The target, cold shock-like protein CspA from Rickettsia conorii: MATNIVGKVKWYNSTKNFGFIEQDNGGKDVFVHKSAVDAAGLHSLEEGQDVIFDLEEKQGKAYAVNLRIK

The starting binder, a nanobody: EVQLVESGGGLVQPGGSLRLSCAASGFTVEDYIMGWFRQAPGQEREFVALIYAPRGNTDYSDSARGRFTISRDNAKNTVYLQMNSLKPEDTGVYFCAAEDLESSDFSGLYDYWGQGTQVTVSS

Modelled complex:
């Protein structure tokens, strides 16, 4: 499990409850769900927002957990 | 009611190709994470490919990468798995799976599974 990954919000749609984060290291875009946004105490994410997160993987899906604003 | 119905399996020679289809009802495939899994007899179900809504980000297992392509036809509410250069070790039952993103409780687990379609690669 990779931790403390730095990224930038590529897009987030609060109506659809998810978005994607672009990793600063040039890796694949990372899925982020509203559940992680809510857990961070946020109502939404803005395009271009710098974030830090950990990667979790289940059943082939990689997604952001432990999300926090940089 | 959510349903996933796989089709397109069959018997094929090594080096051949098959296209699997997963027709979905009860939800819109572009709003879900859709995946393909396979299970050989006596083996655990293993990940093959997935596609995220709506920009169509995809990922593959190491064994599938370069040979298989997952795709989506939103008008038909259907997900496909194009399988090329098939090998005997690709033999198994292939399952379509879907994860609901509308719930506030994202688990990271697929919520719905199809019945499976048999793929047999044999000379």

The target's site combines an aromatic strand surface (Trp11, Phe18, Phe20, Phe31, His33, Tyr63) with polar residues, including Lys16, Asn17 and the stretch from Lys58 to Lys61. Numbering is sequential along each chain and follows no antibody scheme. All structures and binding effects here are computed, with no experimental measurements behind them.

## Design 1

Swapping leucine 101 to phenylalanine in CDR3 is predicted to weaken binding. Both side chains rest against target Phe18 and Phe31, but the ring loses leucine's packing with target His33. Neighbouring binder residues also lose backbone hydrogen bonds, suggesting that the extra bulk displaces the loop. The start remains the current lead.

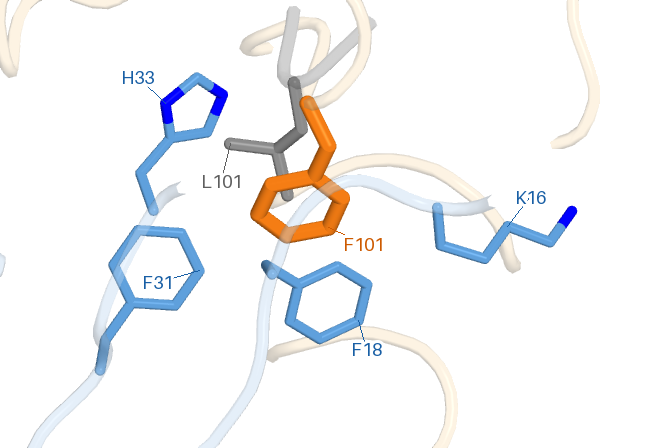
Leucine 101 (gray) to phenylalanine (orange), with target Lys16, Phe18, Phe31 and His33 in blue. Dashes in these pictures mark polar contacts in a single prediction; the discussion ignores those that don't recur across predictions.

## Design 2

Changing tyrosine 110 to serine in CDR3 is predicted to diminish binding sharply. Tyrosine lies against target Gln59 and Lys61, and its backbone hydrogen-bonds to Gln59. Serine yields no reliable model of the complex, perhaps because it cannot cover that surface.

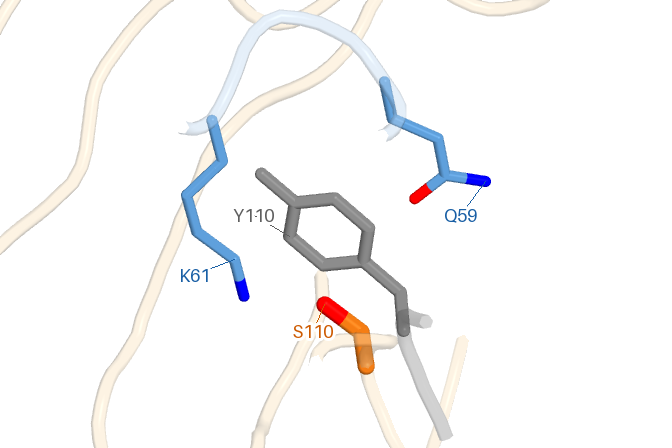
Tyrosine 110 to serine, beside target Gln59 and Lys61.

## Design 3

With glycine 108 to glutamine in CDR3, the nanobody is predicted to bind far more weakly. Glycine's backbone hydrogen-bonds to target Lys61, whereas the variant has no dependable placement. A side chain may restrict the loop's shape.

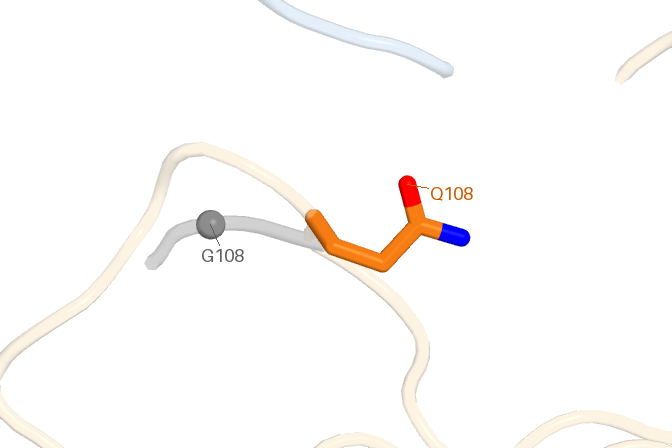
Glycine 108 to glutamine, with the old binder overlaid on the new pose and no target residue close enough to draw.

## Design 4

Aspartate 31 to asparagine in CDR1 is predicted to weaken binding. A salt bridge with target Lys16 becomes a hydrogen bond, and some packing elsewhere disappears. The side chains are similar in shape, so charge probably makes the difference.

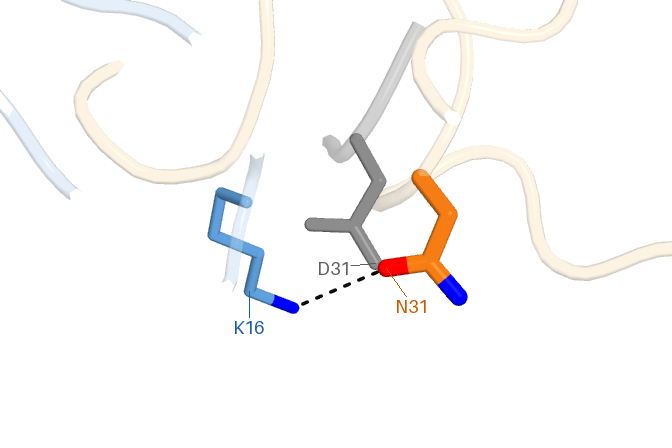
Aspartate 31 to asparagine, beside target Lys16.

## Design 5

Swapping tyrosine 110 to glutamate is predicted to weaken binding greatly, and no convincing complex emerges. Although target Lys61 is positive, an acid apparently cannot replace the ring's packing against it and target Gln59.

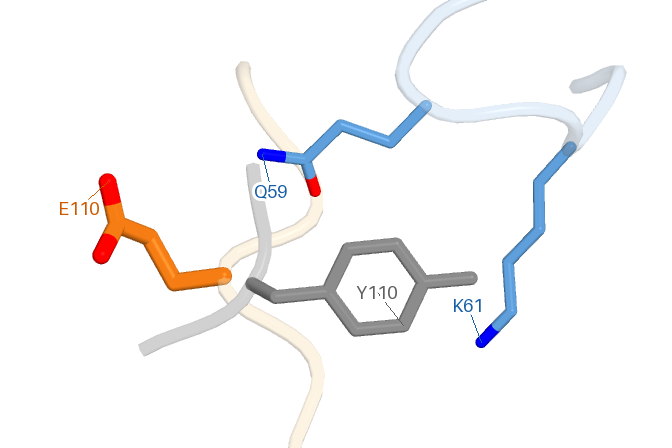
Tyrosine 110 to glutamate, near target Gln59 and Lys61.

## Design 6

Glycine 108 to histidine is predicted to diminish binding severely. Glycine's backbone bond to target Lys61 gives way to an uncertain docking, as with glutamine, again suggesting that added bulk is awkward here.

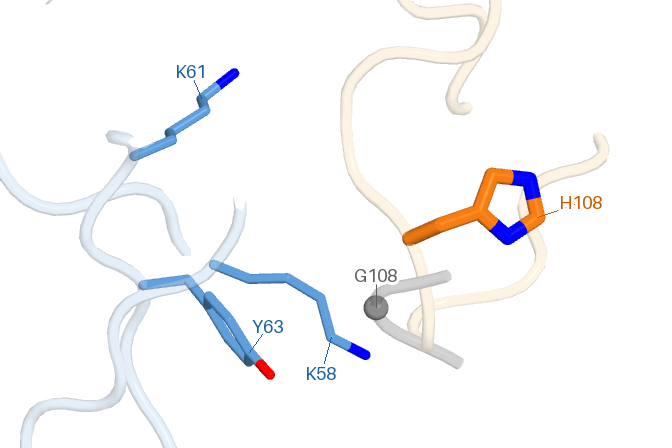
Glycine 108 to histidine, among target Lys58, Lys61 and Tyr63.

## Design 7

Together, glutamate 102 to serine and leucine 109 to aspartate in CDR3 are predicted to strengthen binding. Ser102 preserves the backbone hydrogen bond to target Asn17, while position 109 trades packing against target Gln59 for a salt bridge with target Lys58. That charge pairing plausibly helps, though neither swap is tested alone. This becomes the current lead.

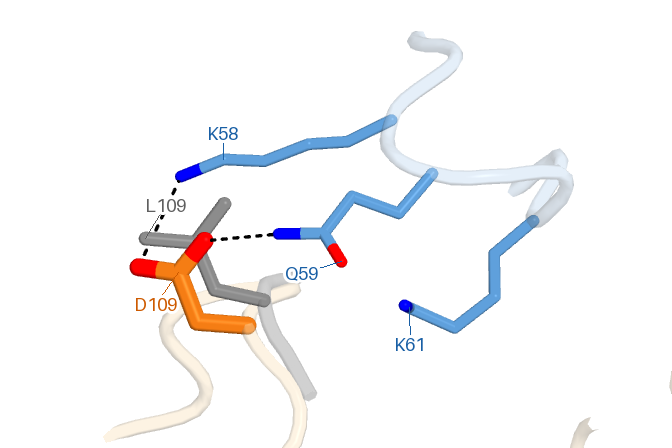
Leucine 109 to aspartate, with target Lys58, Gln59 and Lys61.

## Design 8

Combining isoleucine 33 to leucine in CDR1 with proline 54 to leucine in CDR2 is predicted to boost binding. Leu33 retains target Lys61 but leaves Phe31. Leu54 keeps proline's contacts with target Trp11 and Phe18 and extends to Asn13 and Lys16. Its wider reach may outweigh the losses, but the gain belongs to the pair, and both carry forward.

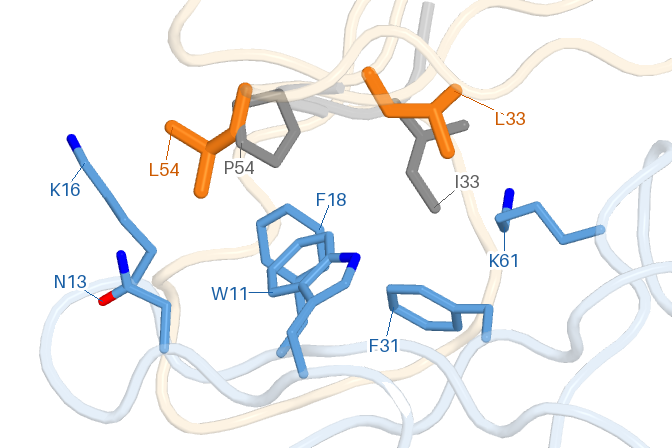
Proline 54 and isoleucine 33 to leucine, with target Trp11, Asn13, Lys16, Phe18, Phe31 and Lys61.

## Design 9

Alanine 53 to proline in CDR2 is predicted to diminish binding. Either residue touches target Phe18, but the binder's adjacent Leu54 loses target Trp11 and Asn13. Proline's constrained backbone may misdirect its neighbour.

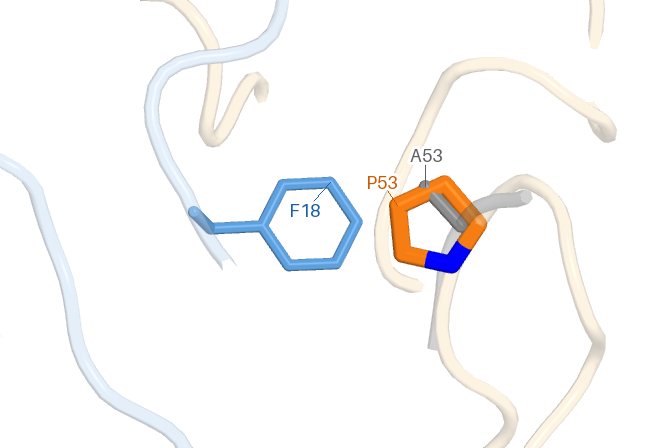
Alanine 53 to proline, beside target Phe18.

## Design 10

A design with asparagine 57 to proline in CDR2 and serine 104 to aspartate in CDR3 is predicted to bind more weakly. Position 57 still meets target Phe20, and Asp104 gains a hydrogen bond to target Asn17. However, binder Asp31 loses its salt bridge, and CDR2 loses some packing against target Trp11 and Phe18.

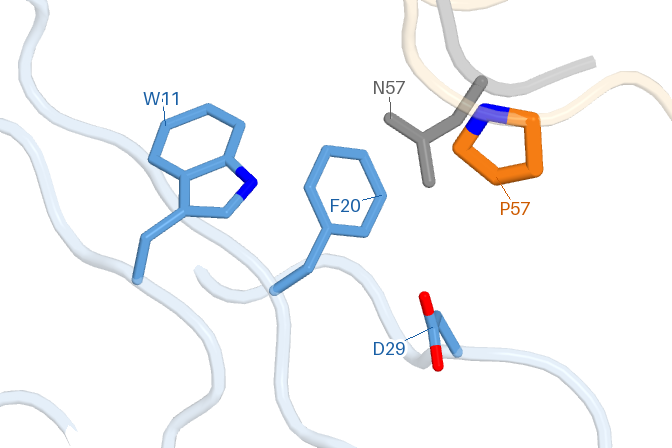
Asparagine 57 to proline, near target Trp11, Phe20 and Asp29.

## Design 11

Changing leucine 54 to isoleucine is predicted to weaken binding. Contacts with target Lys16 and Phe18 survive, but those with Trp11 and Asn13 vanish, as does binder Asp109's salt bridge. Branching nearer the backbone seems to fit this patch less well.

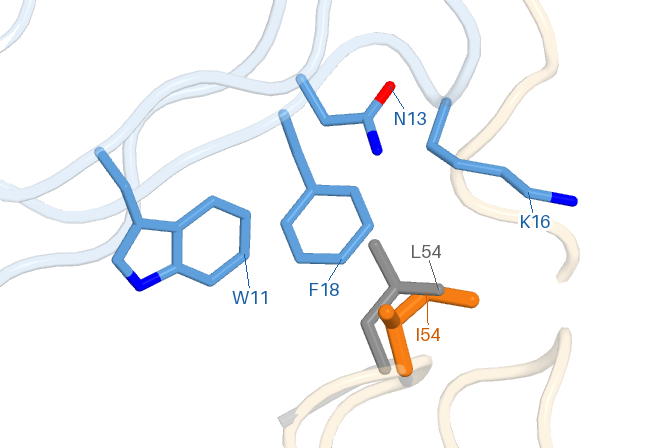
Leucine 54 to isoleucine, with target Trp11, Asn13, Lys16 and Phe18.

## Design 12

Tyrosine 52 to isoleucine plus asparagine 57 to isoleucine, both in CDR2, is predicted to diminish binding greatly. Both positions still touch target Phe20, but position 52 exchanges target Phe31 for Phe18. Losing a ring on this aromatic surface is a plausible cause, though either swap could contribute.

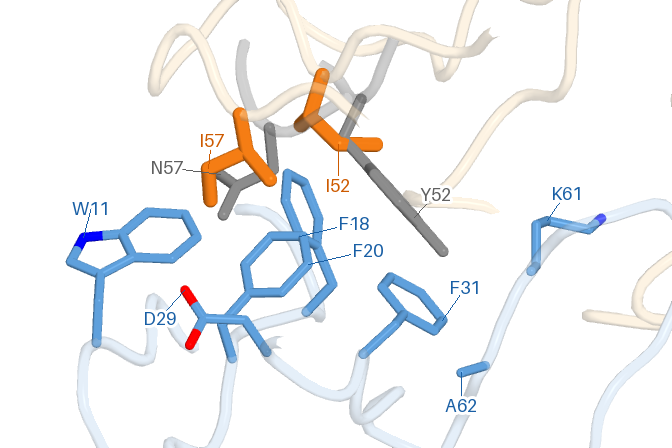
Tyrosine 52 and asparagine 57 to isoleucine, with target residues including Phe18, Phe20 and Phe31.

## Design 13

Pairing alanine 53 to proline with tyrosine 110 to phenylalanine is predicted to weaken binding sharply. Pro53 stays against target Phe18. Tyrosine had packed against target Gln59 and hydrogen-bonded to its backbone, but Phe110 makes no lasting contact. The binder's framework Phe47 also slips off target Gln59 and Gly60.

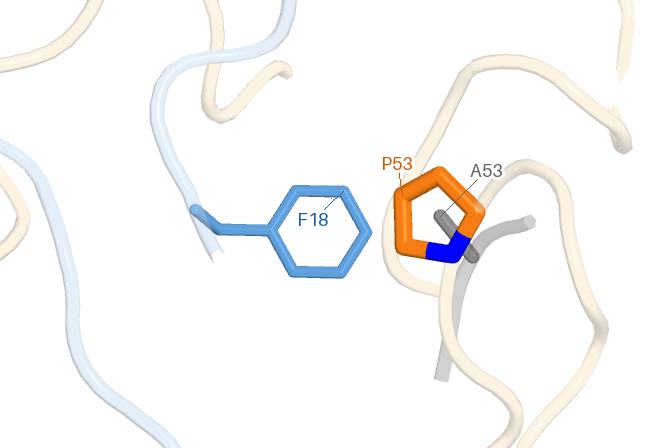
Alanine 53 to proline, near target Phe18.

## Design 14

Alone, tyrosine 110 to phenylalanine is predicted to diminish binding. The ring lies against target Gln59 and Lys61, and its own backbone bonds to Gln59, but it has no hydroxyl to offer the target's backbone. The larger losses with serine and glutamate suggest that the ring matters most, with the hydroxyl adding to it.

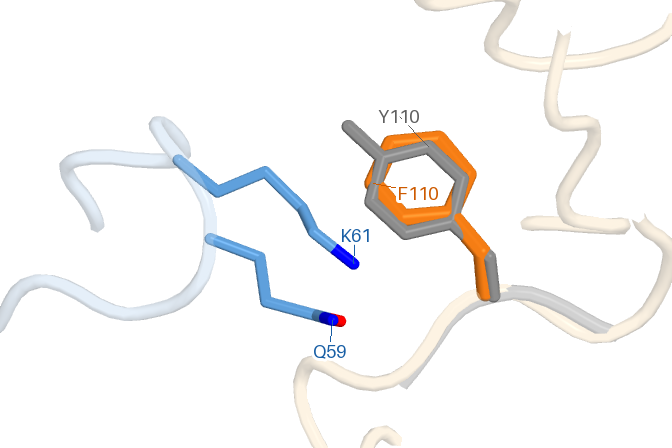
Tyrosine 110 to phenylalanine, beside target Gln59 and Lys61.

## Design 15

Serine 104 to aspartate by itself is predicted to strengthen binding slightly, and it joins the current lead. Serine grazes target His33, while aspartate also brushes Asn17, Lys34 and Ser35. Weak attraction to that lysine may help. The result points to Pro57 as the likely liability in design 10.

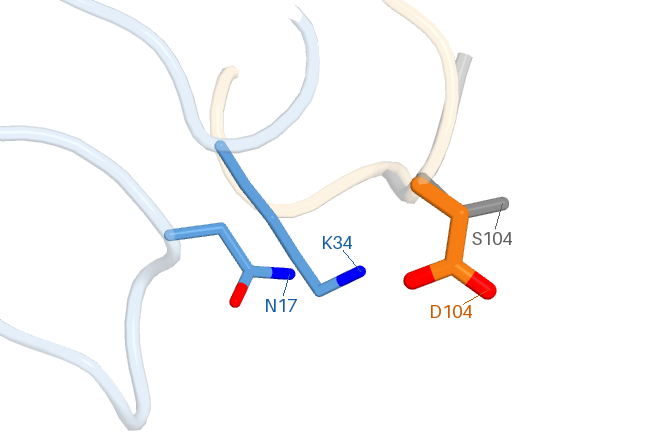
Serine 104 to aspartate, near target Asn17 and Lys34.

## Design 16

With phenylalanine 106 to tyrosine and glycine 108 to glutamate in CDR3, the nanobody is predicted to bind more weakly. Tyr106 keeps target Phe31 and His33 but loses Lys61 and Tyr63. Glu108 retains its backbone bond and forms a salt bridge with target Lys58, so a side chain can fit here. Yet it approaches the target's negative Glu56, and binder Asp109 loses its own bridge, possibly cancelling the benefit.

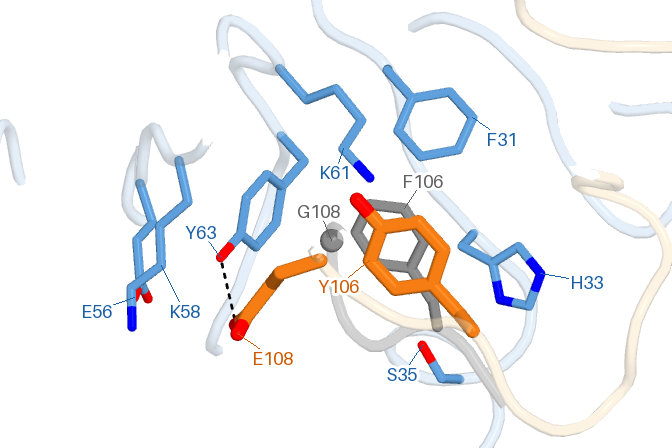
Phenylalanine 106 to tyrosine and glycine 108 to glutamate, with target residues including Phe31, Glu56, Lys58 and Tyr63.

## Design 17

Swapping serine 103 to arginine in CDR3 is predicted to boost binding, making this the current lead. Both residues hydrogen-bond to target His33 through their backbone, so the contacts do not explain the gain.

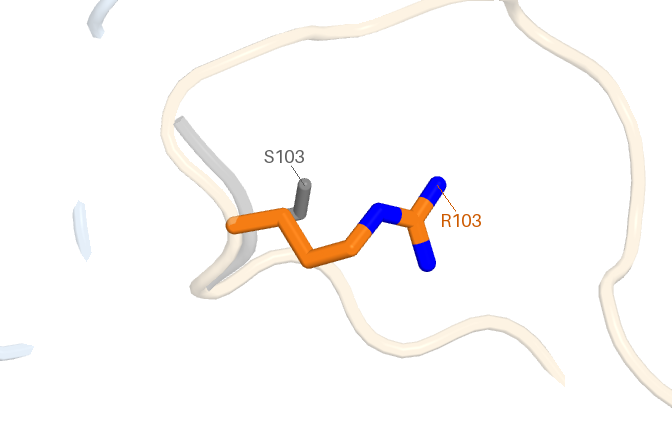
Serine 103 to arginine, with no target residue close enough to draw.

## Design 18

Arginine 55 to phenylalanine in CDR2, together with serine 102 to tryptophan, is predicted to weaken binding greatly. Position 55 keeps target Trp11, and position 102 keeps target Lys16 and Asn17. Elsewhere, binder Thr58 and Tyr110 lose hydrogen bonds, and binder Arg65 nears the like-charged target Lys28. The bulky rings may shift the whole interface.

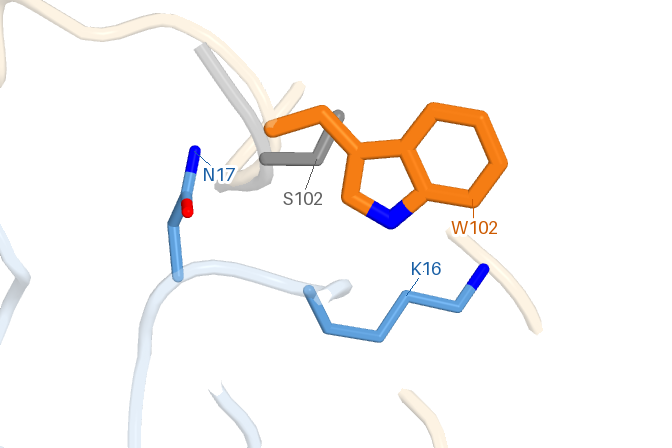
Serine 102 to tryptophan, beside target Lys16 and Asn17.

## Design 19

Combining phenylalanine 106 to methionine with aspartate 109 to leucine is predicted to diminish binding severely. Methionine keeps most of the ring's partners but loses target Lys61. Leucine forfeits the salt bridge with target Lys58 and the hydrogen bond to target Gln59. Backbone bonds from binder residues 107 and 108 also disappear, suggesting a loosened CDR3.

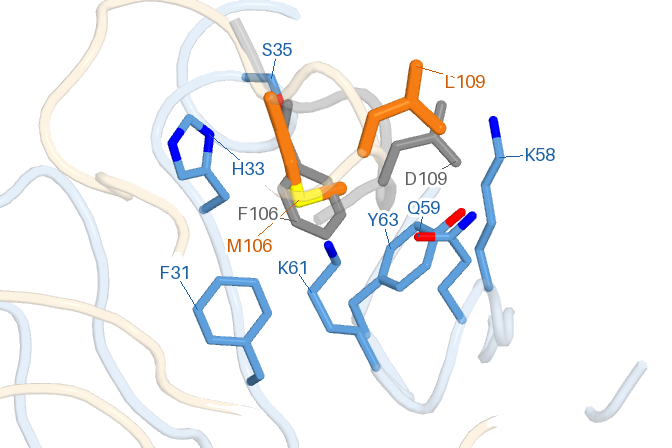
Phenylalanine 106 to methionine and aspartate 109 to leucine, with target residues including Phe31, Lys58, Gln59 and Lys61.

## What the predictions favor

Design 17 is the best overall and is predicted to bind far more tightly than the start. It carries the new residues Leu33, Leu54, Ser102, Arg103, Asp104 and Asp109.

Its sequence: EVQLVESGGGLVQPGGSLRLSCAASGFTVEDYLMGWFRQAPGQEREFVALIYALRGNTDYSDSARGRFTISRDNAKNTVYLQMNSLKPEDTGVYFCAAEDLSRDDFSGDYDYWGQGTQVTVSS

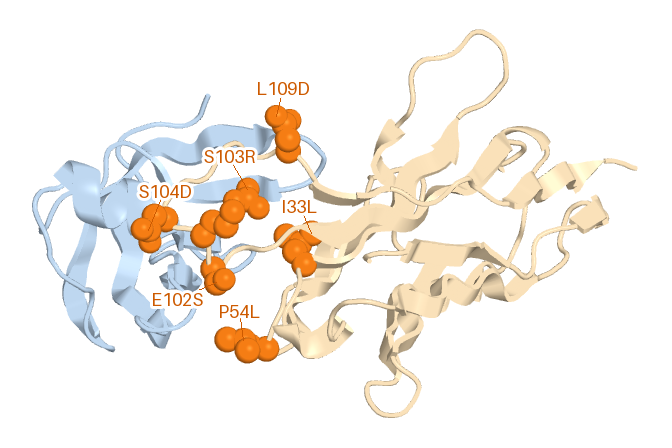
The final complex, with the target pale blue, the binder pale orange and the changed side chains as orange spheres.

The predictions favor covering the target's aromatic surface with closely fitting binder side chains: leucines at 54 and 101 and, on evidence from paired swaps, Tyr52 and Phe106. Around that core, they favor aspartates at 31 and 109 to meet target Lys16 and Lys58, glycine at 108, and tyrosine at 110 against target Gln59. Binder Arg103 helps for unclear reasons, and Asp104 adds a little.

They disfavor proline at 53 and probably 57, a neutral residue at 31, a ring at 101, added bulk at 108, and loss of either the ring or the hydroxyl at 110. Swaps that preserve their own contacts can still disturb others, so the models favor side chains that leave CDR3's backbone hydrogen bonds to target Asn17, His33, Lys58 and Lys61 intact.